The target is a nuclear transport factor 2 family protein from Actinomycetota. Its binding site is formed mostly by helices and loops, and the binder is a 121-residue nanobody. None of the binders here has been made or tested, so all structures and effects on binding are predictions.

Target sequence: MSFDQATMWEALEKRLAETDNPRHRAMLEVGIEHAKAEADRSVERLMATLVEDPAYHFWVRGRDIGPKGADGVRAYYEQFVGSGGAVFESPKERVVVDDHNVVSEAEVSNYVPGKVAAARGYTVPDDSGHYLVRFRNIVFFVFGEDPTRAIGEDSVTSMDPDAWERVADADLPEAYTHYLAELG

Starting nanobody: DVQLQESGGGSVQAGGSLTLSCTASGLGISFFAMGWYRQAPGKERELIATINADYLEKYKDSVQGRFIITRDNTGDNTKSTVTLQMNRLKPEDTAVYYCNTAGGKGESSTWGQGTRVTVSS

Here is the predicted structure of the unmutated complex.
């Protein structure tokens, strides 16, 4: 009922159980490991799911702001896991698989420190607070010839910049407060 | 920390245009909101335009519709070029223009030398 990070991979596991095509199965297994590595905040496991020279494409307001290359993608993930904003749910409403893509669509629920949201340029009433933002996200986990390593991740995100909801300390998920304590 | 270098200033007649450029560098610079500020003689420095990490633009009323802020980030997240296209310039736009981070508690403590814009009638 409350917060559950397993939503990041559960739908992919269900699809894997229904999938006979060996290439599609291999791609789904990579996607599942990638999602689990995100939840475990392991940059090394994340990079291990990718080709040597990956490229991410994040389409936002008509521009591609995704990181490029091994160094760029690693830097992106280091910032992601170190910022305090890497705690979210992503229950997939739709999963599509073809020979080169594992695609998922979800409404993401993300808990973020006010200082992080503010540094990114969003207006939050109290920088010392904690916030929940929800957004529609479509993610392509993209493969070339080798189905055991993704060439990158493409995404389209629909977020209302004013939809940051303050969360009272008593209502914060334990996963979020534990994560912040580990950052120290 | 953050290093900032502004350029593109100069003298122009009222109604003219100028394009200012800022090179900003520092670890993780692409994840920060950036802004253009200006300081006219005898006045406080003011934030006039911002562009956030997701390319959302905001403008002070006095420049809305005349100025356009853009940014171009490197893929390794260490450099950002922030541009201010200034159109239909007025004498009241005369100021030294600065770029800096613009999110949260505002600008970093380090400022560049700025770039001077003079608009004559």
């Amino acid at each position: 009922m409350s917060f559950d990070q397993a939503t990041m991979w559960e739908a992919l596991e269900k699809r894997l159980a229904e999938t006979d095509n060996p290439r599609h199965r291999a791609m789904l297994e990579v996607g599942i490991e990638h999602a689990k590595a995100e939840a475990d905040r392991s940059v090394e496991r994340l990079m291990a799911t990718l080709v040597e020279d990956p490229a991410y494409h994040f389409w936002v307001r008509g521009r591609d702001i995704g990181p490029k290359g091994a160094d760029g993608v690693r830097a992106y993930y280091e910032q992601f896991v170190g910022s305090g904003g890497a705690v979210f749910e992503s229950p997939k409403e739709r999963v599509v698989v073809d020979d080169h893509n594992v695609v998922s669509e979800a409404e993401v629920s993300n808990y973020v420190p006010g200082k992080v949201a503010a540094a990114r340029g969003y207006t939050v009433p109290d920088d010392s607070g904690h916030y929940l933002v929800r957004f529609r996200n479509i993610v392509f986990f993209v493969f070339g010839e080798d189905p055991t390593r993704a060439i990158g991740e493409d995404s389209v995100t629909s977020m209302d910049p004013d939809a940051w909801e303050r969360v009272a300390d008593a209502d914060l998920p334990e996963a979020y407060t534990h994560y912040l304590a580990e950052l120290g | 920390d953050v290093q900032l270098q502004e350029s593109g200033g100069g003298s122009v007649q009222a109604g003219g245009s100028l394009t200012l450029s800022c090179t900003a560098s520092g670890l993780g610079i692409s994840f920060f909101a950036m802004g253009w500020y200006r300081q006219a003689p005898g006045k406080e420095r003011e934030l006039i335009a911002t562009i956030n990490a997701d390319y959302l633009e905001k403008y002070k009323d006095s420049v809305q519709g005349r100025f356009i802020i853009t940014r171009d980030n490197t893929g390794d997240n260490t450099k950002s070029t922030v541009t201010l296209q200034m159109n239909r310039l007025k004498p009241e736009d005369t100021a030294v223009y600065y770029c800096n981070t613009a999110g949260g508690k505002g600008e970093s403590s380090t400022w560049g030398q700025g770039t001077r814009v003079t608009v004559s009638s």

Numbering runs sequentially along each chain, not by an antibody scheme. At the start, the binder's Ala33 (CDR1), Ala53 (CDR2) and Gly104 (CDR3) form backbone-to-backbone hydrogen bonds with target Ala119, Arg120 and Ala118, respectively, at the end of a helix. The binder's Tyr55 lies against a target loop at Arg63 and Ile65. Each design is built on, and compared with, the best one so far, called the baseline.

N52S+A53N, in CDR2, scores above the starting nanobody and becomes the baseline. Ser52 keeps the contact with target Gly121, and Asn53 keeps the backbone bond and packing with target Arg120. Next door, the binder's Asp54 gains packing on target Val60, plus a salt bridge and backbone hydrogen bond with Arg61, while Gly104 in CDR3 loses its bond. The pair may help by reseating CDR2.

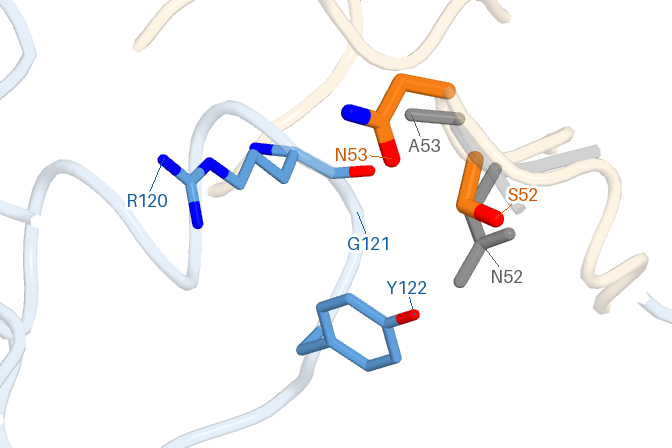
N52S+A53N beside target Arg120, Gly121 and Tyr122, with old side chains in gray, new ones in orange and target residues in blue. Here and below, any dashes link polar atoms that lie close in one sampled model; the text counts only contacts that most of the models share.

F31M+F32L, in CDR1, scores level with the baseline and is not kept. Met31 holds target Tyr76 and Gln79 but lets go of Ala75, and Leu32 only grazes target Ala119, where Phe32 rested. Nonaromatic hydrophobic side chains seem adequate here.

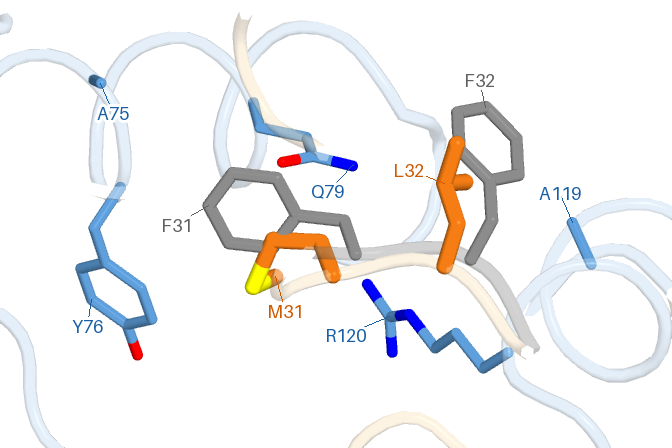
F31M+F32L with target Ala75, Tyr76, Gln79 and Ala119.

The calculation strongly disfavors S52T. Ser52 sits against target Gly121, whereas the threonine variant cannot be placed reliably. Threonine adds just a methyl group, and asparagine was accommodated earlier, which suggests there is no room for a branch close to the backbone.

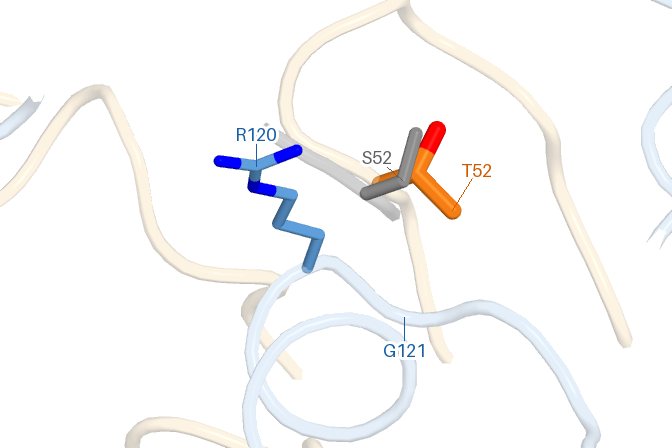
S52T next to target Arg120 and Gly121.

A33N+Y55W+G103D, spanning all three CDRs, scores far below the baseline. No dependable pose emerges. Asn33 might crowd the backbone bond to target Ala119, or Trp55 might be too bulky for target Arg63 and Ile65, but neither effect can be separated from the new charge at binder position 103.

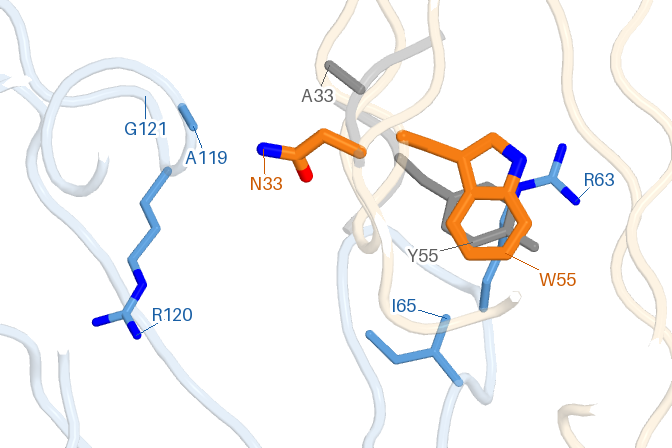
A33N and Y55W with target Arg63, Ile65, Ala119 and Arg120.

G28V+Y55F+A102R is favored by the calculation and carried forward. Val28 rests on target Ala75 and Tyr76, where glycine made no lasting contact. Phe55 still covers target Arg63 and Ile65, so the hydroxyl looks dispensable, and Arg102 only brushes target Ala118 and Ala119. Elsewhere, the binder's Leu27 reaches target Ala75, Ser30 bonds to the backbone of target Ile65, and Phe31 trades target Gln79 for Phe58, though Phe32 and Asn53 lose packing. A better hydrophobic fit of CDR1 is plausible, but no change is isolated.

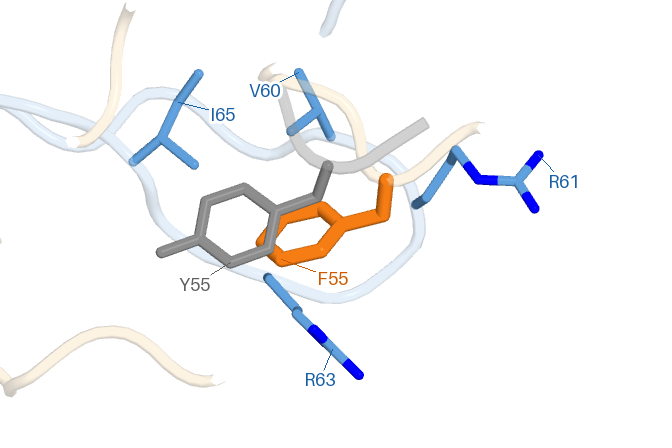
Y55F among target Val60, Arg61, Arg63 and Ile65.

L27R+S30H+G103T scores below the baseline. Arg27 adds a salt bridge to target Glu78, and Thr103 stays peripheral. However, His30 gives up serine's hydrogen bond, and the binder's Phe31 leaves target Phe58, Ile65 and Pro67. The new charge pair apparently cannot repay those losses.

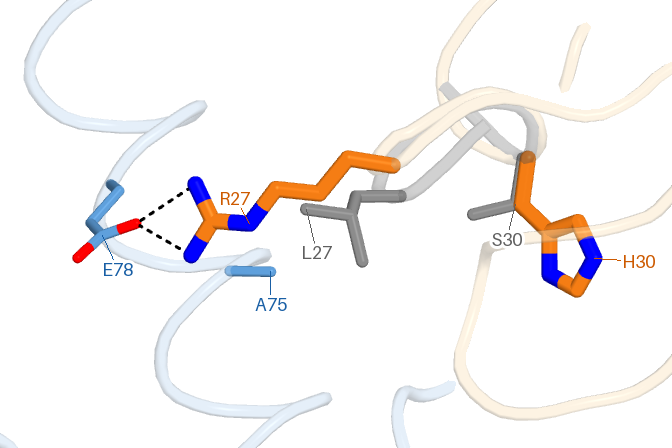
L27R and S30H near target Ala75 and Glu78, with the old binder laid onto the new pose.

With F55D+R102V, the design scores far below the baseline. Its position on the target is uncertain. Arg102 made little contact, so the likelier cause is putting a short, charged side chain where Phe55 lay across target Arg63 and Ile65.

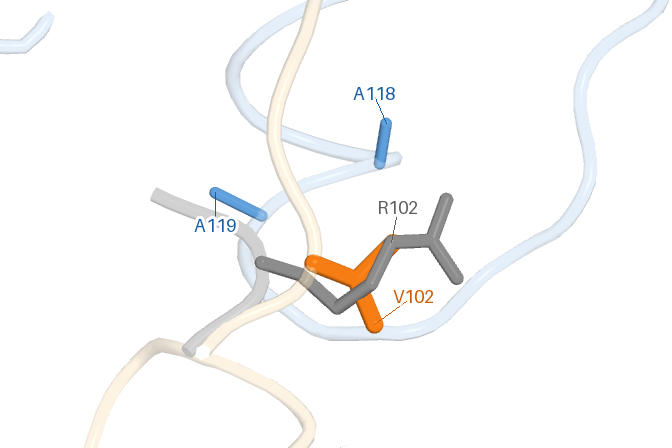
R102V near target Ala118 and Ala119, with the variant laid onto the earlier design's pose.

S30M+A33L+S52V is heavily disfavored, and the complex has no trustworthy arrangement. Met30 lacks the hydroxyl that bonded to target Ile65, Leu33 adds bulk beside target Ala119 and Arg120, and Val52 is branched like threonine. Given S52T, the valine alone could be enough.

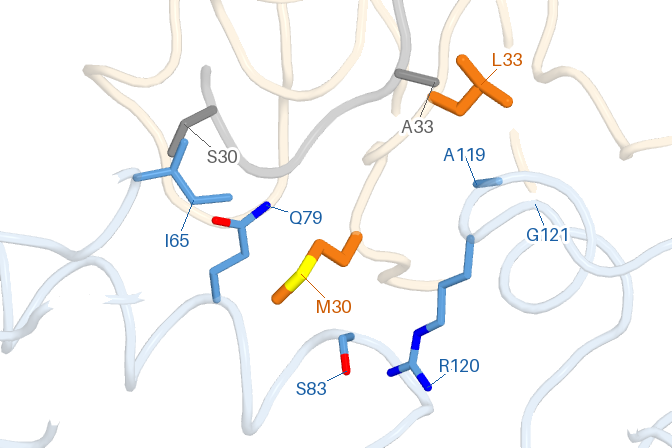
S30M and A33L with target Ile65, Ala119 and Arg120.

S30D+F32Y+L56F scores far below the baseline. Phe56 extends leucine's contact with target Pro161 to Arg61 and Tyr122, but neither Asp30 nor Tyr32 holds the target steadily. The binder loses its hydrogen bonds from position 30 to target Ile65 and from Asn53 to target Arg120, and Ser52 leaves target Gly121. Broader packing at one spot seems a poor trade for these anchors.

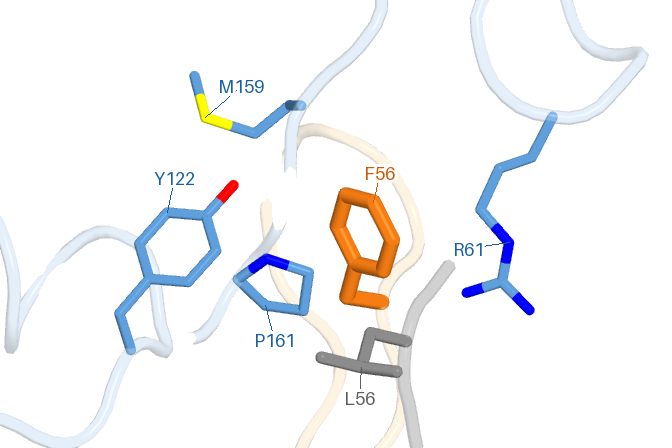
L56F with target Arg61, Tyr122, Met159 and Pro161.

The calculation disfavors F31N+L56Y+R102L. Asn31 hydrogen-bonds to target Gln79 but abandons the hydrophobic patch of target Phe58, Ile65, Pro67 and Tyr76. Tyr56 stays on target Pro161 and Leu102 settles against target Ala119, yet the backbone bonds from binder Ala33 and Asn53 disappear. Losing either the patch or those bonds could explain the drop.

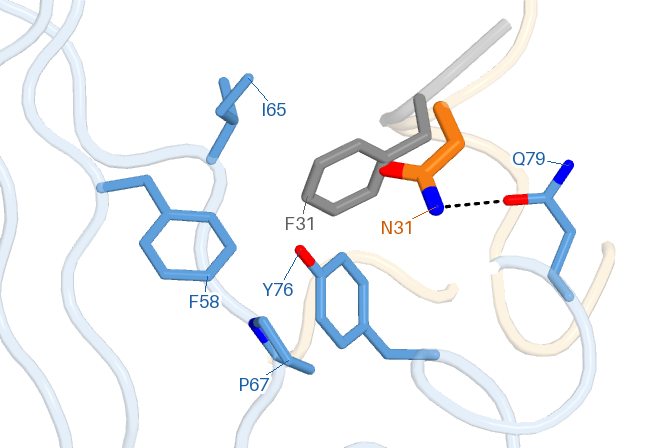
F31N with target Phe58, Ile65, Pro67, Tyr76 and Gln79.

A33G, on its own, scores above the baseline and is adopted. Alanine bonded to the backbone of target Ala119 and leaned on Arg120, while glycine bonds to the backbones of both. The binder's Ser52 and Leu56 also gain target Tyr122, and Asn53 regains packing on target Arg120, though framework Asp76 leaves target Lys68. Removing the methyl group probably lets the binder nestle closer to the helix end.

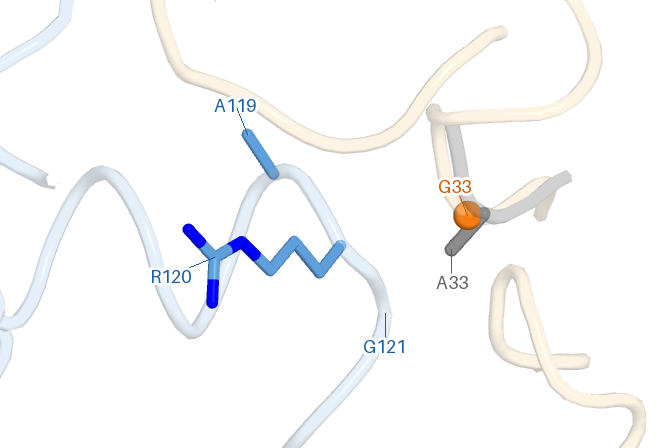
A33G beside target Ala119, Arg120 and Gly121.

V28P+N53F+R102M is neither favored nor disfavored, so the baseline stands. Phe53 keeps the backbone bond to target Arg120 and adds packing on Ile65 and Tyr122. Meanwhile, Pro28 shifts from target Ala75 and Tyr76 to Gln79, the binder's Leu27 and Ser30 lose their contacts, and Met102 retains target Gly121 but not Ala119. Gains in CDR2 may cancel losses in CDR1.

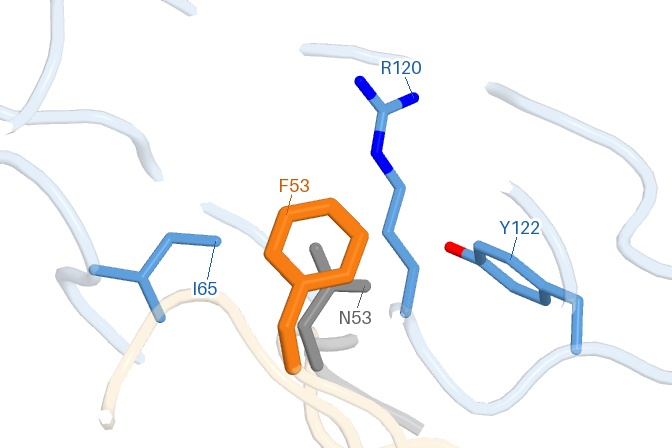
N53F with target Ile65, Arg120 and Tyr122.

F31S+G33F+N53Q scores far below the baseline and yields no credible pose. Ser31 is probably too small and polar for the target's hydrophobic patch, and Phe33 puts a ring where even alanine does worse than glycine. The part played by Gln53 is unknown.

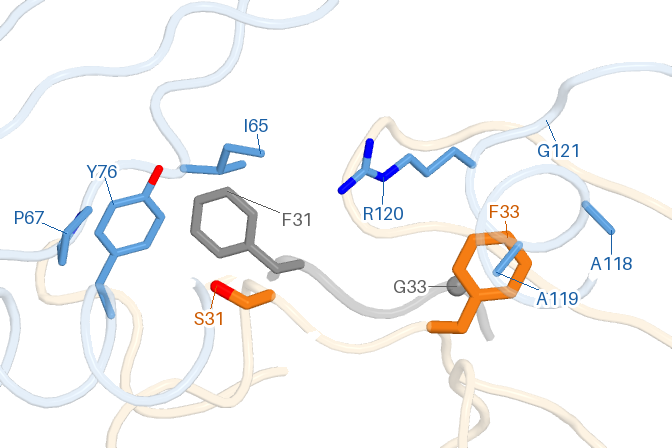
F31S and G33F with target Ile65, Pro67, Tyr76, Ala119 and Arg120.

S52D+R102S+G103L is strongly disfavored by the calculation, which cannot settle on a placement. Asp52 may bury a charge in serine's snug spot against target Gly121 and Tyr122. Removing Arg102 from target Ala119 and Gly121, or enlarging the binder's Gly103, could also contribute.

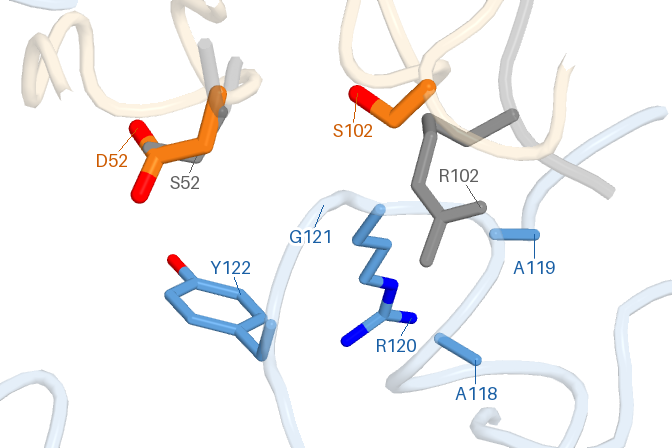
S52D and R102S with target Ala119, Gly121 and Tyr122.

S30M+G104W+K105T scores about the same as the baseline and is set aside. Met30 replaces serine's hydrogen bond with wider packing on target Ile65, Pro67 and Tyr76, while the binder's Phe31 moves from target Phe58 and Ile65 to Gln79 and Phe80. The two side chains may compete for one patch. Trp104 hardly reaches the target, and Thr105 drops lysine's contacts with target Gly82 and Ser83.

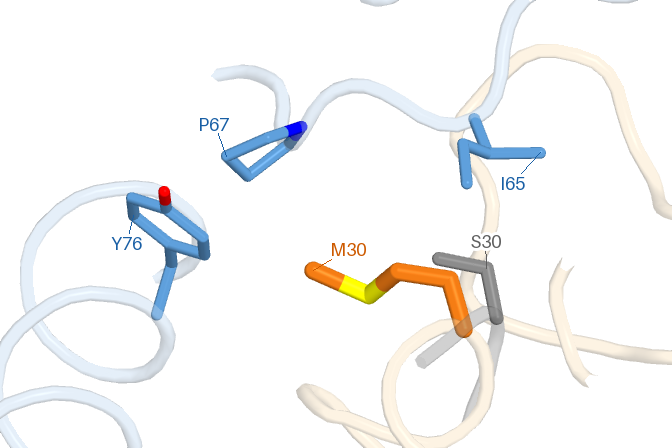
S30M beside target Ile65, Pro67 and Tyr76.

The calculation favors F32L+G104T+K105L, which becomes the baseline. Leu32 lies on target Ala119, whereas Phe32 lay on target Gln79. Leu105 exchanges lysine's contacts with target Gly82 and Ser83 for packing on Gln79 and Ala119, and Thr104 remains marginal. Framework Asp76 regains target Lys68, while the binder's Val28 and Asn53 lose some packing. The leucines may jointly cover the small nonpolar side chain of target Ala119, though no single change can be credited.

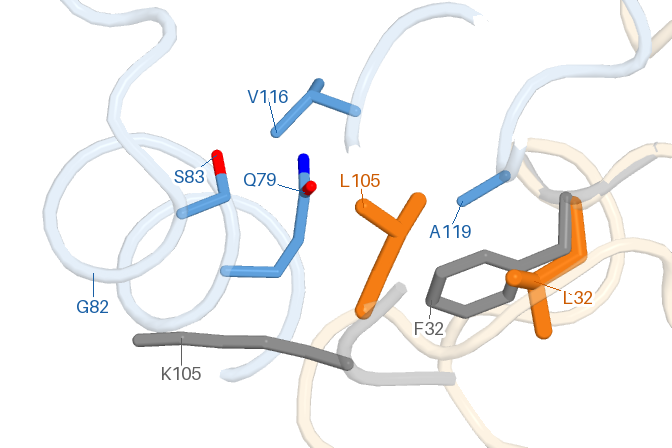
F32L and K105L with target Gln79, Gly82, Ser83 and Ala119.

The best design overall is therefore G28V+F32L+A33G+N52S+A53N+Y55F+A102R+G104T+K105L. It scores far above the start, and its interface is predicted with confidence.

Final nanobody: DVQLQESGGGSVQAGGSLTLSCTASGLVISFLGMGWYRQAPGKERELIATISNDFLEKYKDSVQGRFIITRDNTGDNTKSTVTLQMNRLKPEDTAVYYCNTRGTLGESSTWGQGTRVTVSS

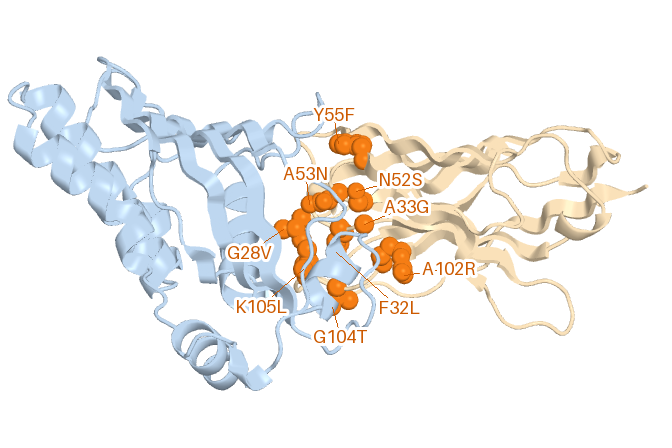
The whole final complex, with the target in pale blue, the binder in pale orange and side chains that differ from the start as orange spheres.

The predictions favor a binder that fits closely against target Ala119 to Tyr122, with backbone hydrogen bonds from binder positions 33 and 53. Glycine at 33 and serine at 52 have the clearest support, since single changes test both positions.

Around that core, they favor hydrophobic binder side chains: Phe31 on target Phe58, Ile65, Pro67 and Tyr76; Phe55 on target Val60, Arg63 and Ile65; Leu27 and Val28 on target Ala75; Leu56 by target Pro161; and Leu32 and Leu105 on target Ala119. The binder's polar Ser30 and Asp54 add hydrogen bonds to the target's loops.

The changes to avoid are a branch near the backbone at binder position 52 and bulk at 33. Small polar replacements at 31 or 55 and a charge at 52 also look unfavorable, although that evidence comes only from combined changes.